User: My target is thioredoxin: MPTVELTKDNFEETVTGSEIVLIDFWAAWCGPCRMFGPVYEKAAARHSDIVFGKVDTEAQPELAGAFQISSIPTLMAVRDRTVLYSQPGALPPQALEDLIGRIRAVDMDDVRRQAAGSRGAK

My starting binder is a nanobody: EVQLVESGGGLVQPGGSLTLSCAASGSTFSIYLMAWYRQAPGKKRELVAGINRNGITVYMDSVKGRFTISRDNAKNSVYLQMNSLRAEDTAVYYCAAKDLGATRMKYWGQGTLVTVSS

Predicted structure:
Amino acid sequence: MPTVELTKDNFEETVTGSEIVLIDFWAAWCGPCRMFGPVYEKAAARHSDIVFGKVDTEAQPELAGAFQISSIPTLMAVRDRTVLYSQPGALPPQALEDLIGRIRAVDMDDVRRQAAGSRGAK
Amino acid sequence: EVQLVESGGGLVQPGGSLTLSCAASGSTFSIYLMAWYRQAPGKKRELVAGINRNGITVYMDSVKGRFTISRDNAKNSVYLQMNSLRAEDTAVYYCAAKDLGATRMKYWGQGTLVTVSS
Repeated sequence: MPTVELTKDNFEETVTGSEIVLIDFWAAWCGPCRMFGPVYEKAAARHSDIVFGKVDTEAQPELAGAFQISSIPTLMAVRDRTVLYSQPGALPPQALEDLIGRIRAVDMDDVRRQAAGSRGAK
Repeated sequence: EVQLVESGGGLVQPGGSLTLSCAASGSTFSIYLMAWYRQAPGKKRELVAGINRNGITVYMDSVKGRFTISRDNAKNSVYLQMNSLRAEDTAVYYCAAKDLGATRMKYWGQGTLVTVSS
């Protein structure tokens, strides 16, 4: 599956329309971002059930600002509209595969219970 | 046109710290992508750190956690705080800038030498 350009116009529908969405925050001037691109594209081909999104932070400053992106590359993983991973830095291929495996293995019932507790703990 | 002048280079011991400054002249500093590059003898010039107009940064892997780029738009200045310096950080450091849409850095300073040696 090819990667998907994410913009302020399609971001919400993409995140709500798929169970798992990865997001690569990048820019063309960012050397490490360009080196990560092929790794990300290869993973997208192996995981057709996951949306591999890319946010060009130069073209999408509102999206980058909304997620408080301060350093690029940044990789984010969203499952069931919940951010499960958000870290600056590119991953080598095996680390990206390991991350994906961890995202798939998350107990989303436990995540929902923790989120409910946080809302109740005013 | 933008002119860039680096300062703050010098001789420092391994494990030491140094702050580089880049003063920019020109009316459009606040919209430029700013970066530090370095060139060691016999090597190609390489990006060390960059920061866009919105404060989003990038770092090369070997300097992450040790170097910090920042900008001060009121002073038209960009800084590189370098901590935990190593011999391999020895290089001429260049401040660079580009405007929106450019694919390569358009403006370059003359460089400031950093030498890390005991």

Where does it sit?

Advisor: It covers the target loop around Trp29 and Cys30, nearby Pro32, Thr57 and Glu58, and the loop stretch Ser70 to Ile72. All structures and outcomes here come from computation, not measurement. Numbering is sequential along each chain, rather than by an antibody scheme.

User: Binder Tyr32, in CDR1, has no steady target contact. Is binding preserved in Tyr32Asn?

Advisor: No, predicted binding is reduced. No reliable pose emerges, and the contacts don't explain why. The start remains the running best.

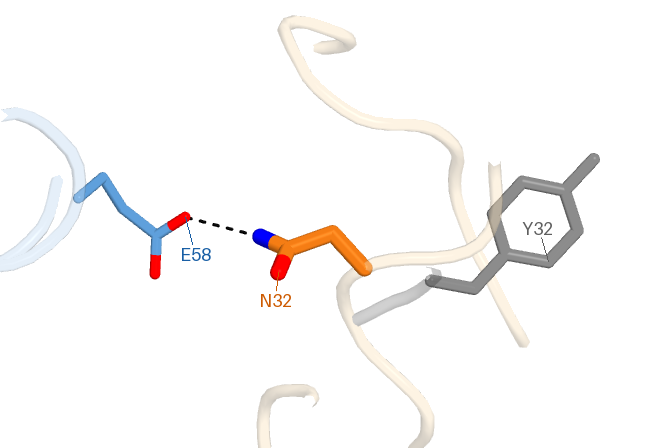
Tyr32Asn near target Glu58, with the old side chain gray, the new one orange and target residues blue. In every panel, a dashed line is a polar contact in that particular model; a bond that most other predictions lack is treated as absent in the text.

User: In CDR2, Asn52 rests against target Trp29 and hydrogen-bonds to Glu58, while binder Thr57 hydrogen-bonds along target Ser70 to Ile72. Is Asn52Gln + Thr57Gln an improvement on the running best?

Advisor: Yes, a predicted improvement, and both mutations carry forward. Gln52 now hydrogen-bonds to Trp29 as well as touching it, and Gln57 keeps the backbone pairing with Ser70 and Ile72. Binder Leu47 reaches Trp29, while target Glu58 gains contact with Tyr32 and a salt bridge with binder Lys98. The longer amide at 52 may free Glu58 for that lysine, though this step doesn't separate the mutations.

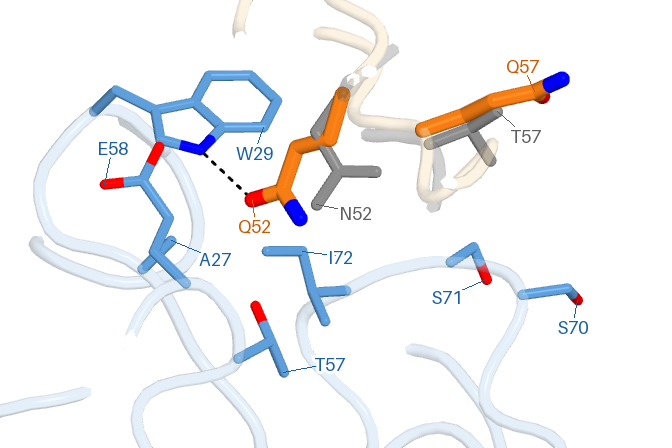
Asn52Gln + Thr57Gln with target Trp29, Glu58, Ser70 and Ile72.

User: Binder Phe29 in CDR1 lacks a steady contact, and Leu100 in CDR3 touches target Glu58. What does Phe29Ser + Gln52Asn + Gln57Thr + Leu100Pro, which also reverts both glutamines, do to binding?

Advisor: It greatly weakens predicted binding, leaving no dependable pose. Undoing the previous gain probably contributes, and proline may restrict CDR3.

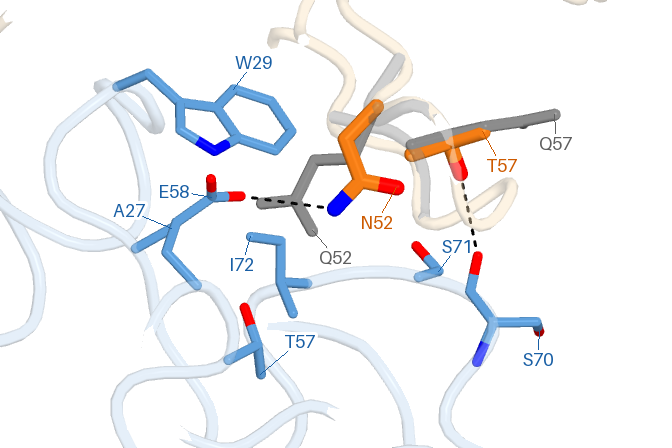
Gln52Asn + Gln57Thr with target Trp29, Glu58, Ser70 and Ile72.

User: Leu33 in CDR1 lies against target Trp29, which Gly50 in CDR2 just grazes. Verdict on Leu33Phe + Gly50Lys?

Advisor: Strongly detrimental in the prediction, with the binder's placement uncertain. Two larger residues may crowd out the tryptophan ring.

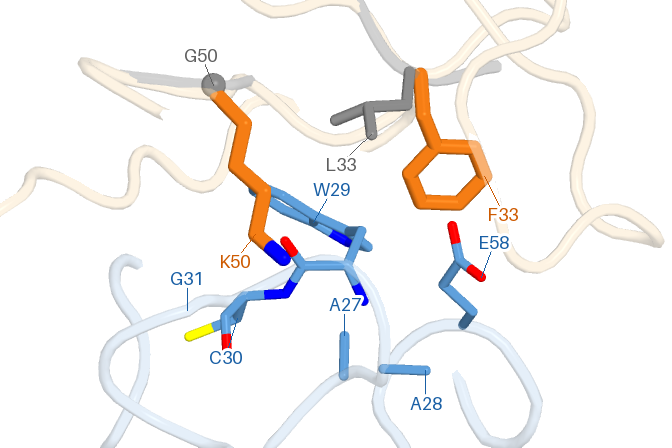
Leu33Phe + Gly50Lys overlaid on the earlier pose, around target Ala28, Trp29 and Cys30.

User: Lys98 in CDR3 contacts target Trp29 and pairs with Glu58. Is Lys98Tyr a gain-of-affinity mutation?

Advisor: No, predicted affinity falls sharply, and no clear pose remains. Tyrosine cannot supply the salt bridge, and its ring may fit poorly where a flexible chain lies beside Trp29.

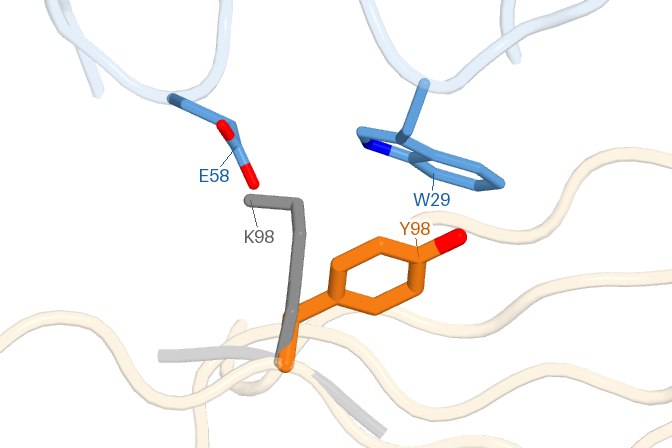
Lys98Tyr overlaid on the earlier pose, with target Trp29 and Glu58.

User: In CDR2, Gln52 bonds to target Trp29; Ile56 contacts target Thr57, Ile69, Ser71 and Ile72; Val58 covers Trp29, Cys30, Pro32 and Ile72; and Tyr59 brushes Pro32. Does Gln52Gly + Ile56Thr + Val58Trp + Tyr59Glu preserve binding?

Advisor: No, modelled binding is greatly reduced, without a trustworthy pose. A lost hydrogen bond, polarity at 56 or bulk at 58 could each be responsible.

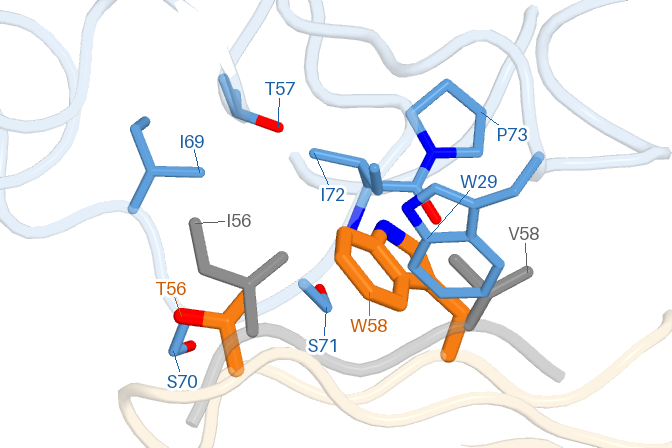
Ile56Thr + Val58Trp overlaid on the earlier pose, with target Trp29, Thr57, Ile69 and Ile72.

User: Back to binder Leu33, against target Trp29. Does Leu33Val improve on the running best?

Advisor: Yes, the predicted improvement is large, and it carries forward. Val33 still touches Trp29, and the backbone of binder Gly101 gains a hydrogen bond to target Glu58. The shorter side chain may let the surfaces settle closer while keeping a nonpolar contact.

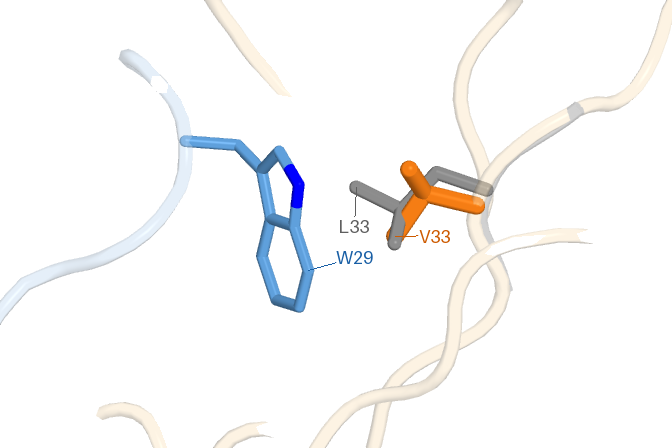
Leu33Val beside target Trp29.

User: Binder Val58 covers target Trp29, Cys30, Pro32 and Ile72. What does Val58Met do?

Advisor: Nothing notable; predicted binding holds steady, so valine stays. Met58 touches the same residues, and the binder's framework Met60 now reaches Pro32. This nonpolar patch seems to accept either side chain.

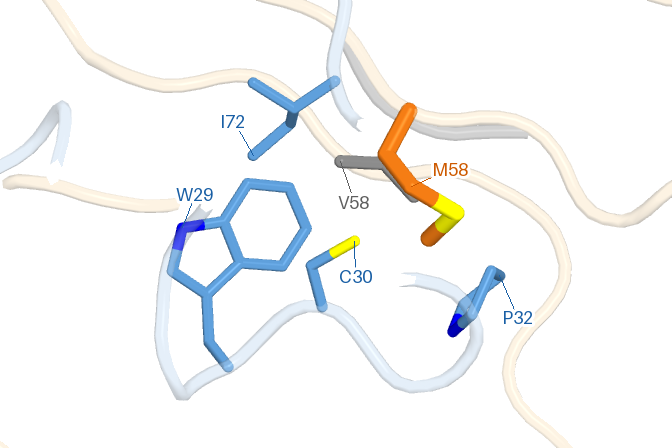
Val58Met with target Trp29, Cys30, Pro32 and Ile72.

User: Binder Tyr32 touches target Glu58, Val33 touches Trp29, Gln57 pairs with Ser70 and Ile72, and Val58 covers that patch. Verdict on Tyr32Asp + Val33Leu + Gln57Thr + Val58Ile?

Advisor: Highly detrimental as modelled, with no settled pose. It gives up the favorable Val33, and aspartate may repel Glu58.

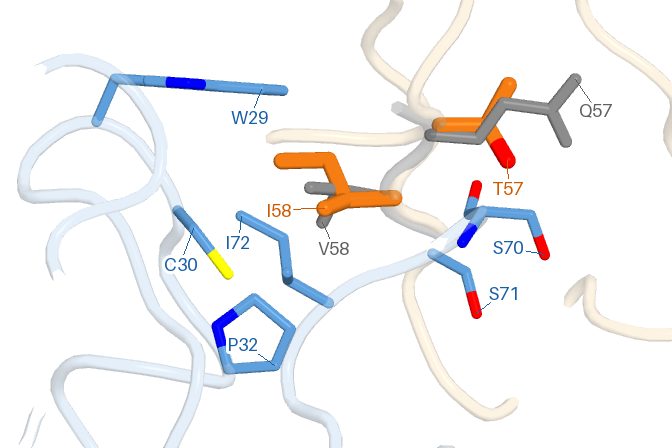
Gln57Thr + Val58Ile overlaid on the earlier pose, with target Trp29, Pro32, Ser70 and Ile72.

User: Binder Tyr32 and Leu100 lean on target Glu58, Ala102 in CDR3 skims it, and Val58 sits on the nonpolar patch. Does Tyr32Asn + Val58Met + Leu100Arg + Ala102Gly gain affinity?

Advisor: Yes, predicted affinity improves, and all four join the running best. Asn32 hydrogen-bonds to Glu58, and Arg100 to its backbone. Gly102 lightly touches target Ala28, Trp29 and Glu58, Met58 keeps the patch, and Met60 reaches Pro32.

Polar partners plausibly suit Glu58 better, but no single mutation earns the credit. Tyr32Asn alone hurts the starting design, so any benefit from it appears to depend on its surroundings.

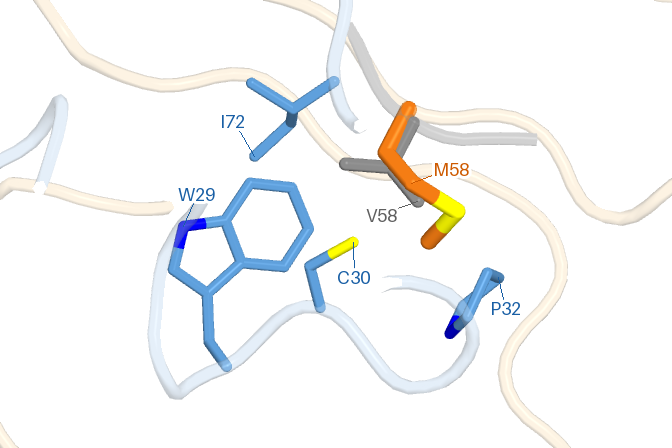
Val58Met against target Trp29, Cys30, Pro32 and Ile72.

User: In CDR2, Gly55 grazes target Ser70, and Ile56 nestles among target Thr57, Ile69, Ser71 and Ile72. Is binding preserved in Gly55Ala + Ile56Thr?

Advisor: No, it is predicted to drop steeply, and the pose becomes uncertain. The loop may need glycine's backbone freedom, or threonine may be too small and polar for the target's isoleucines.

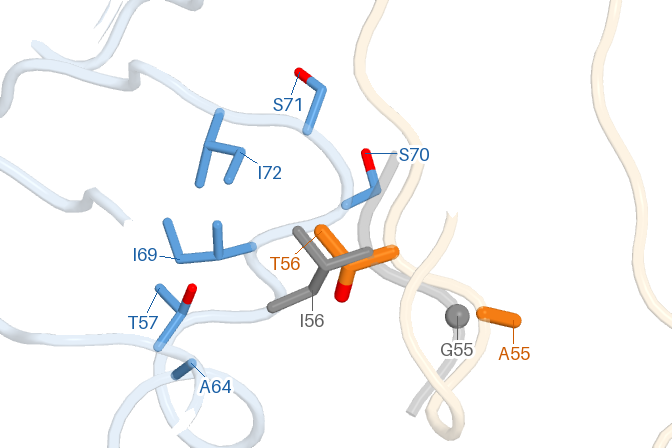
Gly55Ala + Ile56Thr overlaid on the earlier pose, with target Thr57, Ile69, Ser70 and Ile72.

User: Binder Gln52 now bonds to target Trp29 and Thr57, Gln57 pairs with Ser70 and Ile72, Met58 covers the patch, and Gly102 makes only glancing contacts. Is Gln52Asn + Gln57Thr + Met58Val + Gly102Ala an improvement?

Advisor: No, a predicted step backward. Asn52 bonds to Glu58 instead, and Ala102 has no steady contact. The backbone pairing and patch coverage survive, but binder Ile56 loses Ile69, Met60 loses Pro32, and Arg100 loses its bond to Glu58. These indirect losses suggest a shifted fit.

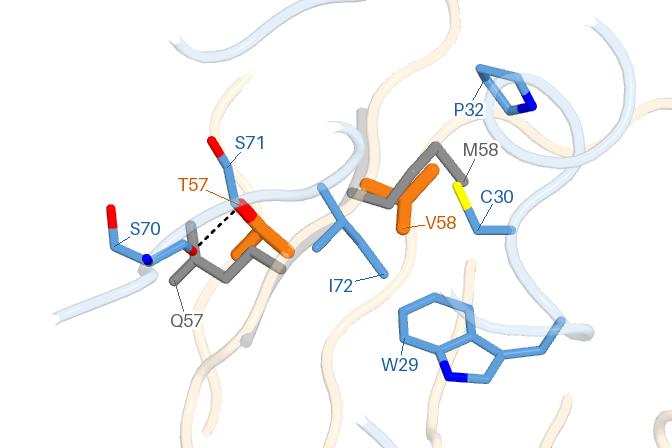
Gln57Thr + Met58Val with target Trp29, Pro32, Ser70 and Ile72.

User: Binder Asn32 bonds to target Glu58, and Ile56 lies between target Thr57 and the Ile69 to Ile72 loop. What does Asn32Ile + Ile56Val do?

Advisor: It severely weakens computed binding. Neither new residue holds a steady contact, and binder Arg100 and Gly101 lose their bonds to Glu58. Isoleucine's side chain cannot hydrogen-bond and valine has less reach, so two anchors may loosen together.

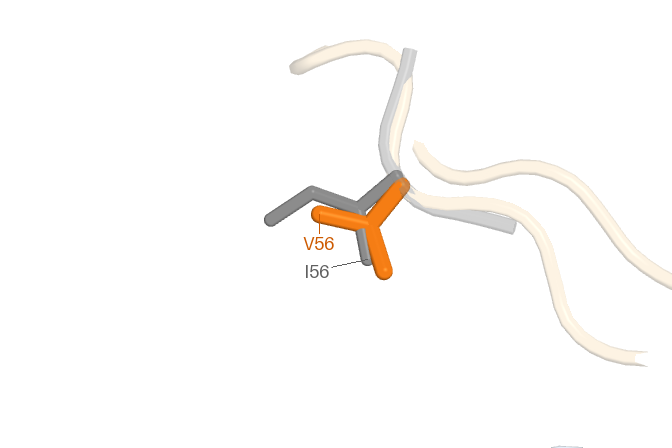
Ile56Val with the old binder overlaid on the new pose, and no target residue near enough to draw.

User: Binder Val33 touches target Trp29, Asn54 in CDR2 brushes target Thr57 and Pro61, Gln57 pairs with Ser70 and Ile72, and Thr103 in CDR3 meets target Arg34. Verdict on Val33Tyr + Asn54Tyr + Gln57Thr + Thr103Val?

Advisor: Very detrimental by prediction, with no convincing pose. Crowding of Trp29 by Tyr33 would fit the earlier preference for valine, though the other mutations may contribute.

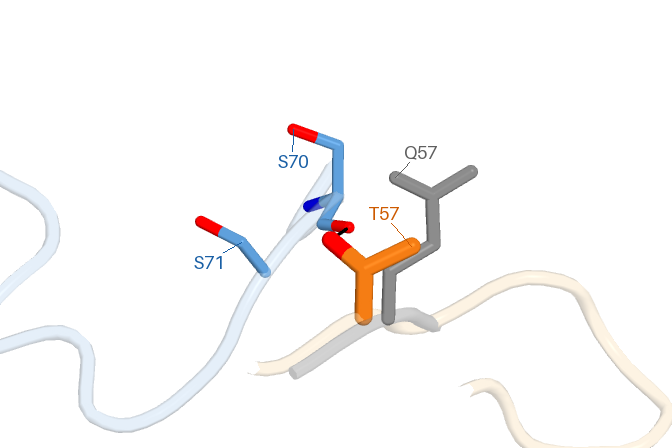
Gln57Thr beside target Ser70 and Ser71.

User: Binder Asn32 and Gly101 bond to target Glu58, while Gly50 skims Trp29 and Asn54 skims target Thr57 and Pro61. Does Asn32Arg + Gly50Pro + Asn54Asp + Gly101Ala gain affinity?

Advisor: No, expected affinity is far lower, and the binder cannot be placed reliably. Replacing the glycines may distort the backbone, and arginine may be too long for asparagine's role.

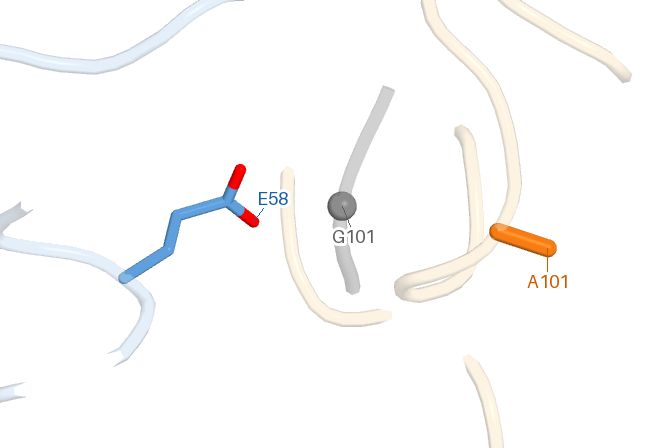
Gly101Ala overlaid on the earlier pose, near target Glu58.

User: Binder Arg100 bonds to the backbone of target Glu58. Is binding preserved in Arg100Gln?

Advisor: Yes, predicted binding is essentially preserved, and the running best keeps arginine. Gln100 bonds to the same backbone, suggesting that a positive charge is unnecessary here.

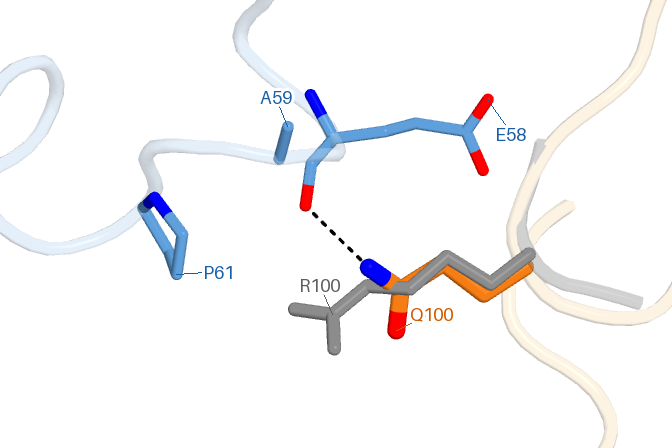
Arg100Gln with target Glu58, Ala59 and Pro61.

User: Which design is best overall?

Advisor: The one carrying Tyr32Asn + Leu33Val + Asn52Gln + Thr57Gln + Val58Met + Leu100Arg + Ala102Gly. Its interface is modelled confidently, and it is predicted to bind far better than the start: EVQLVESGGGLVQPGGSLTLSCAASGSTFSINVMAWYRQAPGKKRELVAGIQRNGIQMYMDSVKGRFTISRDNAKNSVYLQMNSLRAEDTAVYYCAAKDRGGTRMKYWGQGTLVTVSS

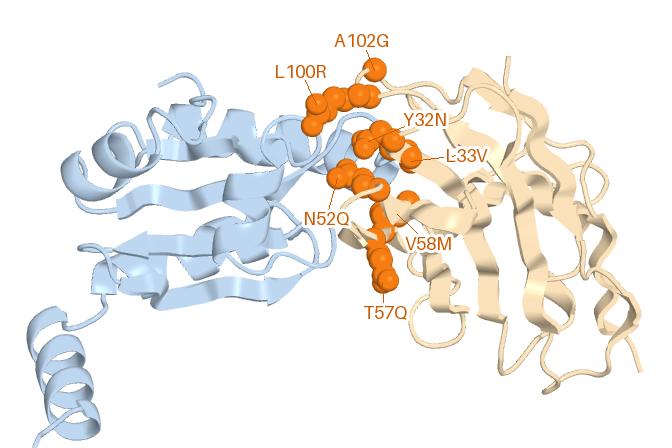
The whole final complex, target pale blue and binder pale orange, with side chains that differ from the start as orange spheres.

User: What does this target want from a binder?

Advisor: The predictions favor a close but uncrowded fit around target Trp29: a small nonpolar valine at binder 33, a hydrogen-bonding glutamine at 52, and valine or methionine at 58. Around target Glu58 they favor a polar network of the Lys98 salt bridge, the Gly101 backbone, arginine or glutamine at 100 and, in this setting, Asn32. Along target Ile69 to Ile72, they favor nonpolar Ile56 and backbone pairing through Gln57.

They disfavor trading Lys98 for tyrosine. On the less direct evidence of combined mutations, they also disfavor bulk at binder 33 or 50, a smaller or polar residue at 56, and replacing Gly55 or Gly101.